The starting design is a 93-residue helical minibinder modelled against Nodulation protein NolR from Hyphomicrobiales. Its second and third helices lie against a target helix, while the loop between them reaches a neighbouring patch.

Target sequence: MNFRMEHTMQPLPPEKHEDAEIAAGFLSAMANPKRLLILDSLVKEEMAVGALAHKVGLSQSALSQHLSKLRAQNLVSTRRDAQTIYYSSSSDAVLKILGALSDIYGDDTDAVEEKPLVRKSA

Starting binder: PEPPLTPEEEQQRRNVEAARRDPNAPRPSPAIVLRLIQREQRRAARLMAAGRDNSPEAEAAYERLGEYDDGYLQFFGEPPPPREEAEAWLRRQ

Binder Gln41, Met48, Tyr62, Leu65 and Asp69 cover the target's stretch from Ser59 to Lys69, and binder Asp53 and Asn54 meet target Ala31, Asn32 and Arg35. All structures and outcomes here are predictions of interface quality, untested by experiment. Each variant makes swaps in the incumbent, the best binder so far.

Q: What does Gln41Arg + Asn54Asp + Asp69Glu do?

A: Computed binding goes down sharply, so the starting design stays. Gln41 had hydrogen-bonded to the backbone of target Ser61, Asn54 to target Ala31 and Asn32, and Asp69 to target Ser59, Gln60 and Ser61. The variant cannot be placed reliably. Such bonds probably need precise geometry, but no single swap can be blamed.

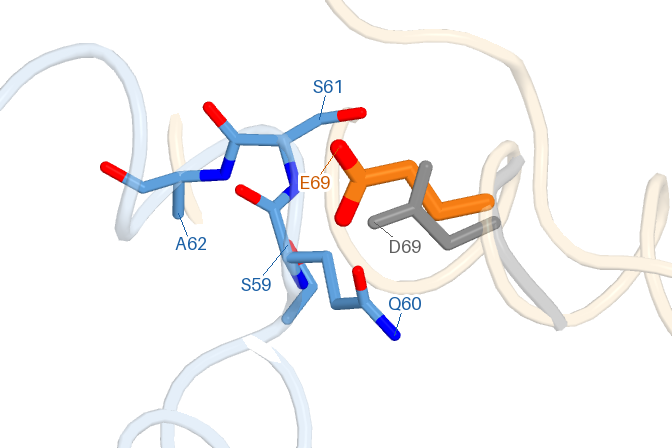
Asp69Glu overlaid on the earlier pose, with the old side chain gray, the new one orange and target Ser59 to Ala62 blue. Throughout, dashed lines are the polar contacts of just the one model drawn; the text counts only contacts that most of the models share.

Q: How does Ala44Asn + Leu65Arg + Arg83Asp fare?

A: It sends computed binding far down, leaving no dependable arrangement. Ala44 and Arg83 only grazed target Gln65, whereas Leu65 rested against target Ser61 and Ala62. A long, charged arginine in that snug spot is a plausible cause, though it is not tested alone.

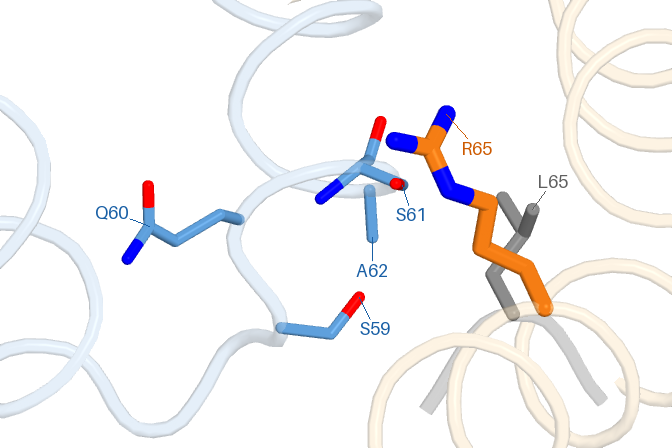
Leu65Arg overlaid on the earlier pose beside target Ser59 to Ala62.

Q: What follows from Gly66Arg?

A: Computed binding goes up, and this variant becomes the incumbent. Glycine in helix 3 hardly reached target Ser59. Arginine lies against that residue and hydrogen-bonds to the backbone of target Gly57, so its reach seems to suit this loop. Binder Tyr62 also gains a hydrogen bond to target His66.

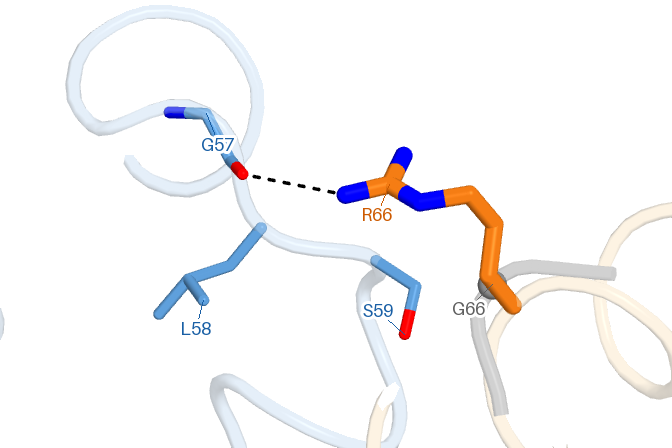
Gly66Arg beside target Gly57, Leu58 and Ser59.

Q: What about Tyr62Ile + Leu65Phe + Arg66Met?

A: Computed binding drops steeply, and the complex becomes uncertain. These helix 3 swaps remove the groups that hydrogen-bonded to target His66 and Gly57, and put a ring where leucine met target Ser61 and Ala62. Lost bonds, crowding or both could be responsible.

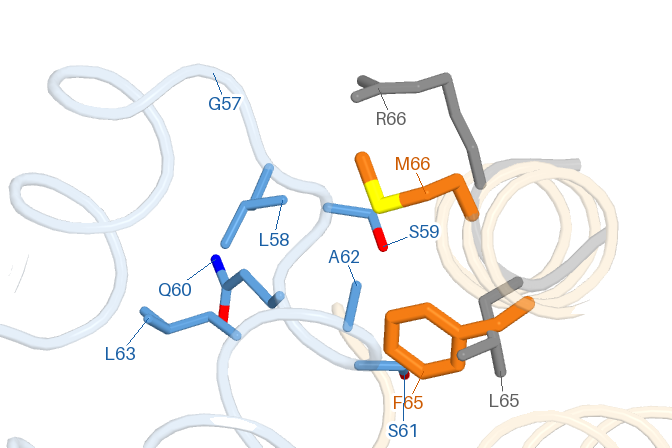
Leu65Phe + Arg66Met overlaid on the earlier pose along target Gly57 to Leu63.

Q: Where does Ala44Ser + Asp53Tyr + Glu85Tyr lead?

A: To a large fall in computed binding, with no trustworthy placement. Ala44 contributed little contact, but Asp53 and Glu85 formed salt bridges with target Arg35 and Arg80, respectively. Neutral tyrosines cannot replace those charge pairs, which may explain the loss.

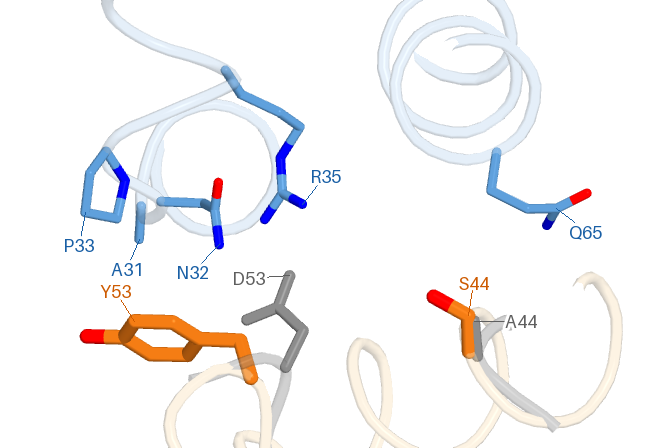
Asp53Tyr + Ala44Ser overlaid on the earlier pose near target Asn32, Arg35 and Gln65.

Q: What is the effect of Gln41Asp?

A: Computed binding goes down. In helix 2, aspartate hydrogen-bonds to target Ser61 and Gln65, but gives up glutamine's bond to the Ser61 backbone and its packing against Gln65. Binder Tyr62 loses its hydrogen bond and Leu65 its packing, suggesting that the shorter side chain shifts the fit.

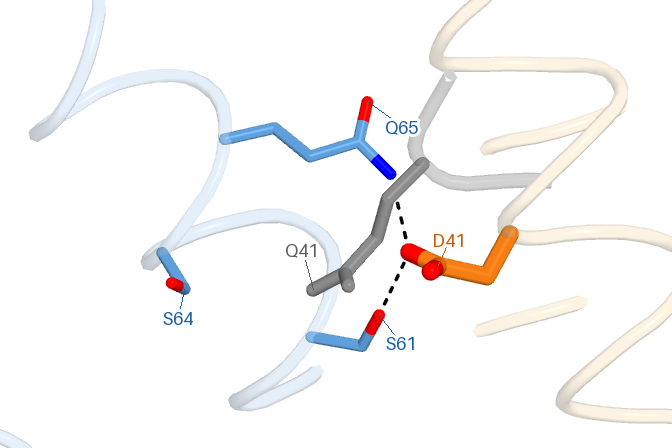
Gln41Asp with target Ser61, Ser64 and Gln65.

Q: How does Arg66Ile compare with the incumbent?

A: Computed binding is far lower, and the binder has no reliable position. Isoleucine's side chain cannot donate the hydrogen bond to target Gly57. Since glycine also lacked that bond yet docked, branched bulk near target Ser59 may be a further problem.

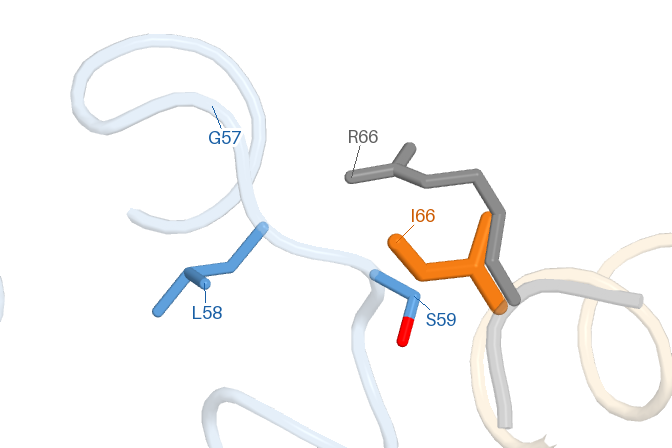
Arg66Ile overlaid on the earlier pose beside target Gly57 to Ser59.

Q: What happens with Tyr62Glu?

A: Computed binding goes up greatly, and Glu62 joins Arg66 in the incumbent. Glutamate keeps the hydrogen bond to target His66 without the ring's packing against target Ala62, while binder Asp69 loses its bond to target Ser59. These contacts do not explain the gain, although an acid may suit a surface with several basic residues.

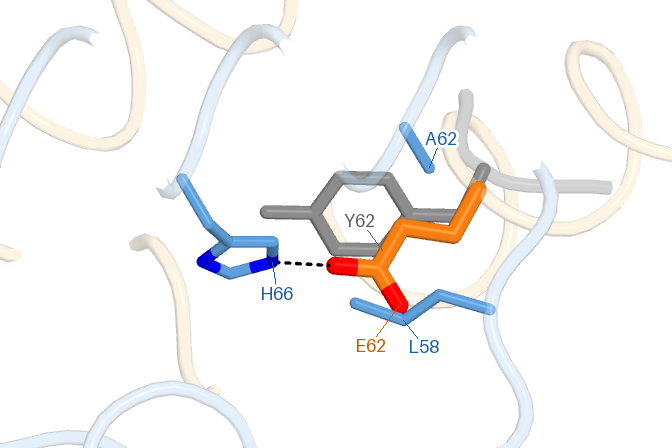
Tyr62Glu with target Leu58, Ala62 and His66.

Q: What does Pro30Lys do?

A: Computed binding holds about level, and the swap is not kept. Neither residue makes lasting contact with the target from this part of helix 2.

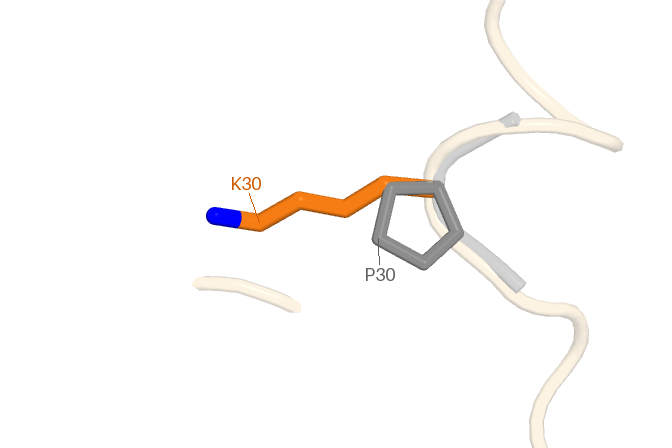
Pro30Lys, with no target residue near enough to draw.

Q: How does Gln41Arg + Glu62Tyr + Arg83Pro fare?

A: Computed binding goes a long way down. Arg41 still bonds to target Ser61, but no longer to its backbone. Tyr62 leans on target Ala62 and His66 without a hydrogen bond, Pro83 meets target Ser64, and binder Leu65 loses touch with target Ala62. Undoing the favorable Glu62 probably accounts for part of the drop.

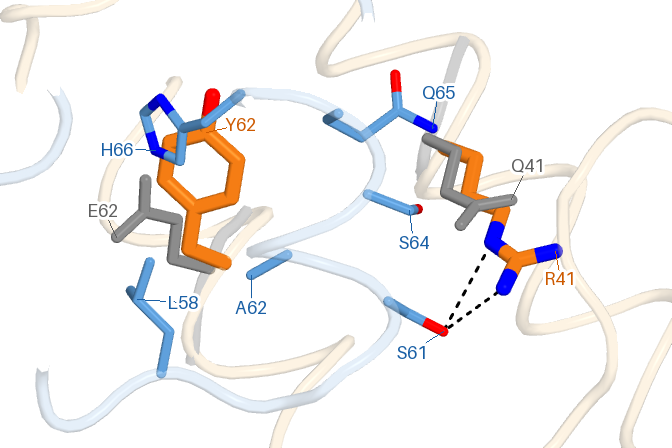
Gln41Arg + Glu62Tyr near target Ser61, Ala62, Gln65 and His66.

Q: And Gln41Leu?

A: This takes computed binding down sharply. Leucine sits against target Ser61 and Gln65, and its backbone bonds to the latter, but glutamine's bond to the Ser61 backbone is gone. Binder Met48, Leu65 and Asp69 each lose a packing contact. The amide appears to help seat both helices.

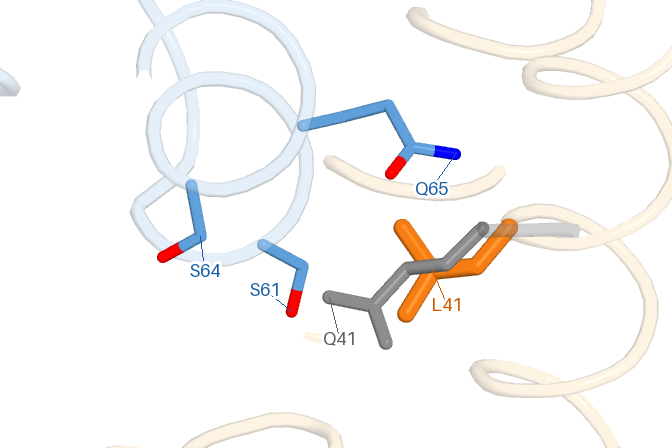
Gln41Leu with target Ser61, Ser64 and Gln65.

Q: What comes of Gln41Lys + Ala44Phe + Met48Phe?

A: Computed binding falls heavily. Phe44 adds packing against target Ala62 and Gln65, Phe48 keeps methionine's partners, and binder Asp53 gains a salt bridge to target Lys69. However, binder positions 41, 66 and 69 each lose a hydrogen bond to the target backbone. The added contacts apparently cannot compensate.

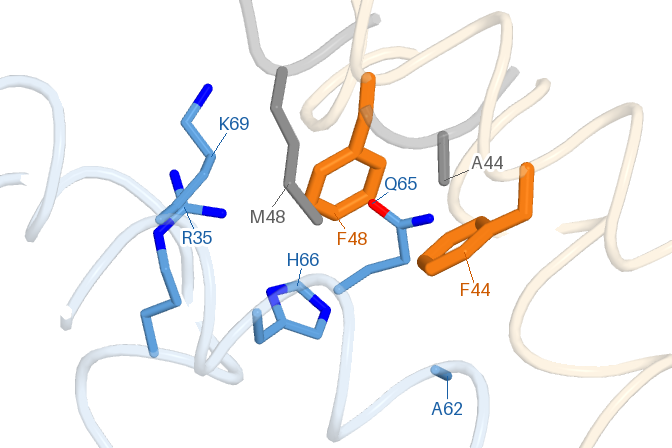
Met48Phe + Ala44Phe near target Ala62, Gln65, His66 and Lys69.

Q: What is the result of Asp53Glu + Asn54Gly + Asp69Glu?

A: Computed binding goes far down, and the docking is unreliable. Both acids keep their charge but lengthen, possibly misaligning them with target Arg35 and Ser61. Glycine also removes the side chain at target Ala31 and Asn32, so the causes cannot be separated.

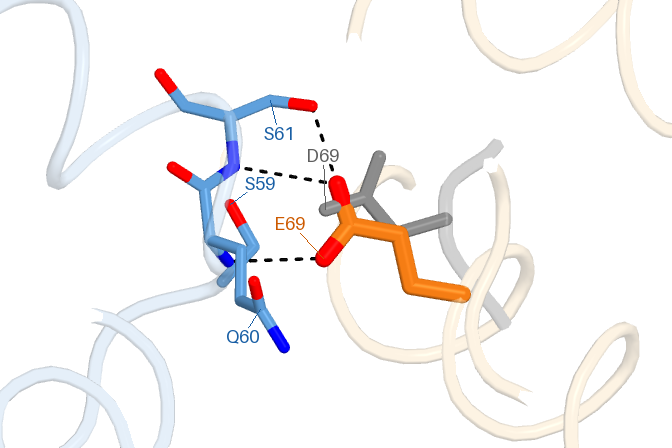
Asp69Glu beside target Ser59, Gln60 and Ser61.

Q: How about Asp53Asn + Glu62Asp + Leu65Ala?

A: Computed binding plunges, with no credible complex. The swaps neutralize the partner of target Arg35, shorten the acid reaching target His66, and trim the packing against target Ser61 and Ala62. Any of these could matter.

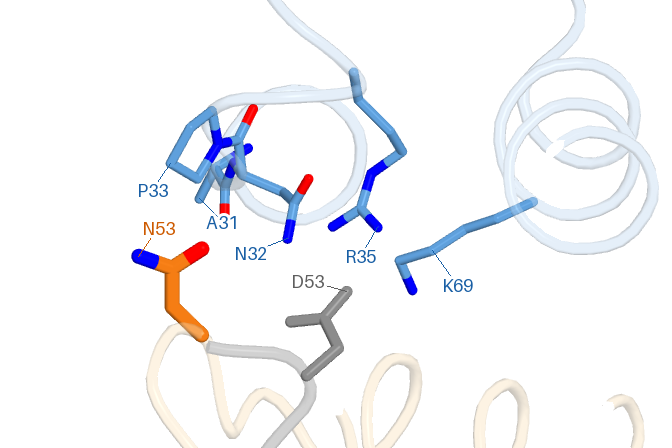
Asp53Asn overlaid on the earlier pose near target Asn32, Arg35 and Lys69.

Q: Where does Arg13Leu + Leu73Gln + Arg83Pro lead?

A: Computed binding goes up, and all three swaps enter the incumbent. Binder positions 13 and 73 have no consistent target contact before or after. In helix 4, Pro83 nestles against target Ser64, which arginine only brushed, and binder Pro79 now meets target Gln60. Compact proline may let this edge settle closer, though its share is not isolated.

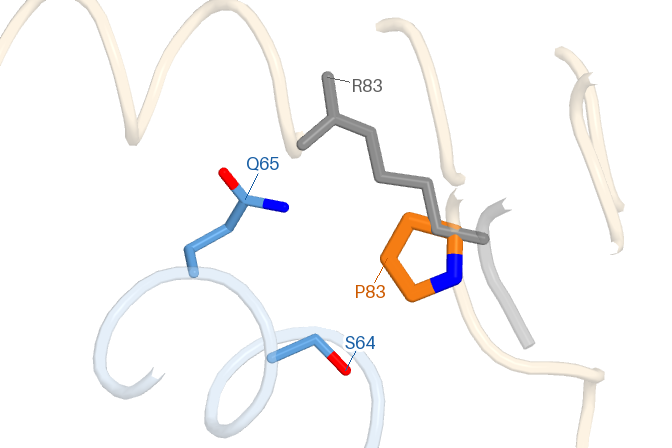
Arg83Pro with target Ser64 and Gln65.

Q: What follows from Ala45Leu + Glu62Trp + Asp69Asn?

A: A steep drop in computed binding, with no dependable placement. In the incumbent, Glu62 forms a salt bridge with target Lys34 besides its bond to target His66. Asp69 bonds to the backbone of target Gln60 and Ser61 at the start of a helix, where negative charge is generally favorable. Losing both acids may be costly, as may extra bulk where Ala45 skimmed target Gln65.

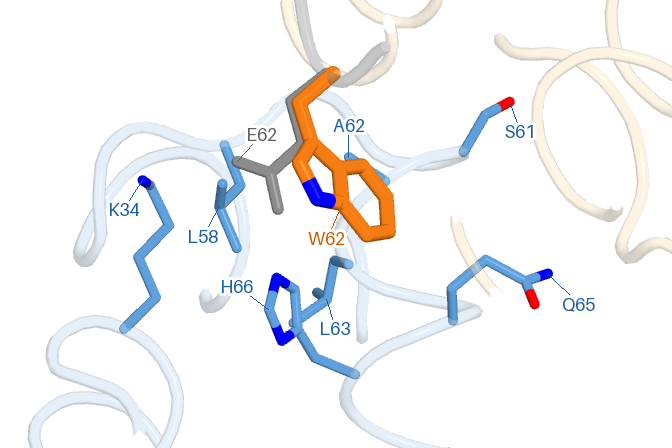
Glu62Trp overlaid on the earlier pose near target Lys34, Ala62 and His66.

Q: What does Leu65Trp do?

A: It drives computed binding far down, and the binder's position becomes uncertain. Leucine fitted against the target's small Ser61 and Ala62, where there is probably too little room for tryptophan's double ring.

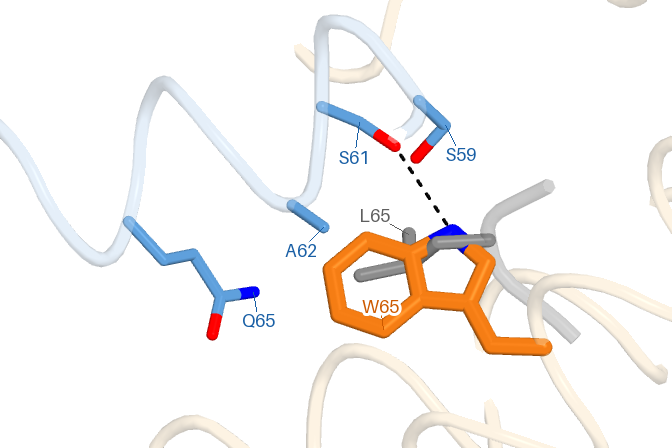
Leu65Trp with target Ser59, Ser61, Ala62 and Gln65.

Q: How does Glu17Met + Ala25Val + Pro30Lys compare?

A: Computed binding is essentially unchanged, so the incumbent stays. None of these positions engages the target consistently. Binder Pro79 loses its contact with target Gln60, which suggests that contact matters little.

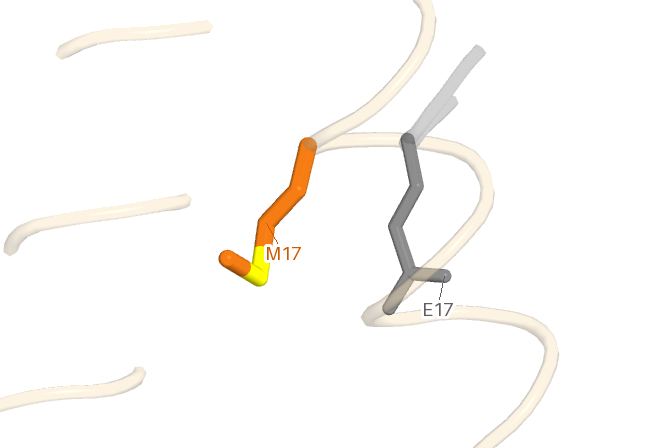
Glu17Met, with no target residue close enough to show.

Q: What happens with Glu62Met?

A: Computed binding goes down, and glutamate is retained. Methionine lies against target Ala62 and His66, but loses the salt bridge to target Lys34 and the hydrogen bond to His66. The backbone of binder Asp53 also stops bonding to target Asn32. Packing alone seems a poorer match here than charge and hydrogen bonding.

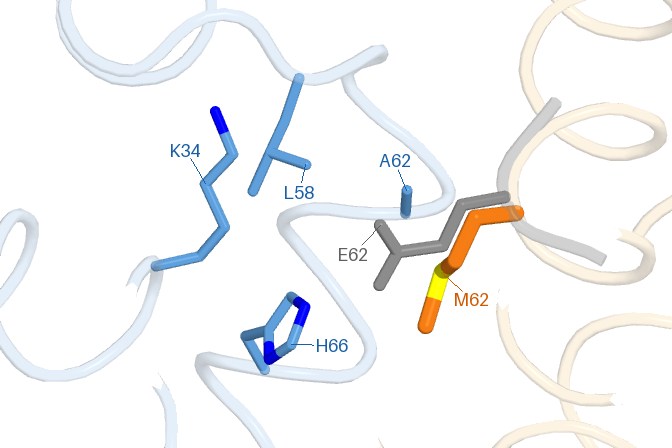
Glu62Met with target Lys34, Leu58, Ala62 and His66.

The best design overall carries Arg13Leu + Tyr62Glu + Gly66Arg + Leu73Gln + Arg83Pro. Its computed binding is far above that of the start, and its interface is predicted with confidence.

Final binder: PEPPLTPEEEQQLRNVEAARRDPNAPRPSPAIVLRLIQREQRRAARLMAAGRDNSPEAEAAEERLREYDDGYQQFFGEPPPPPEEAEAWLRRQ

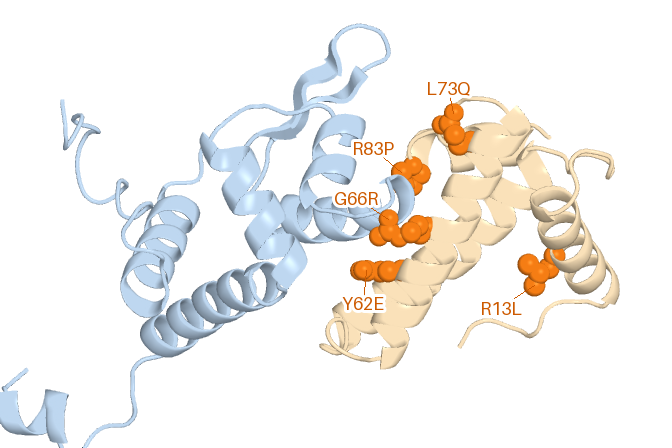
The final complex, with the target pale blue, the binder pale orange and side chains that differ from the start as orange spheres.

Against NolR, the predictions favor hydrogen bonds to the target's backbone: Gln41 to target Ser61, Asn54 to target Ala31, Arg66 to target Gly57, and Asp69 to target Gln60 and Ser61. They also favor acids facing basic residues, with Glu62 at target Lys34 and His66, Asp53 at target Arg35, and Glu85 at target Arg80. Modest nonpolar side chains complete the modelled fit: Met48 against target Gln65, His66 and Lys69, Leu65 against target Ser61 and Ala62, and Pro83 against target Ser64.

Single swaps support the choices at binder positions 41, 62, 65 and 66, while the others rest on contacts and combined swaps. The predictions argue against aspartate or leucine at 41, tyrosine or methionine at 62, tryptophan at 65 and isoleucine at 66, and more tentatively against neutralizing or resizing the interface acids.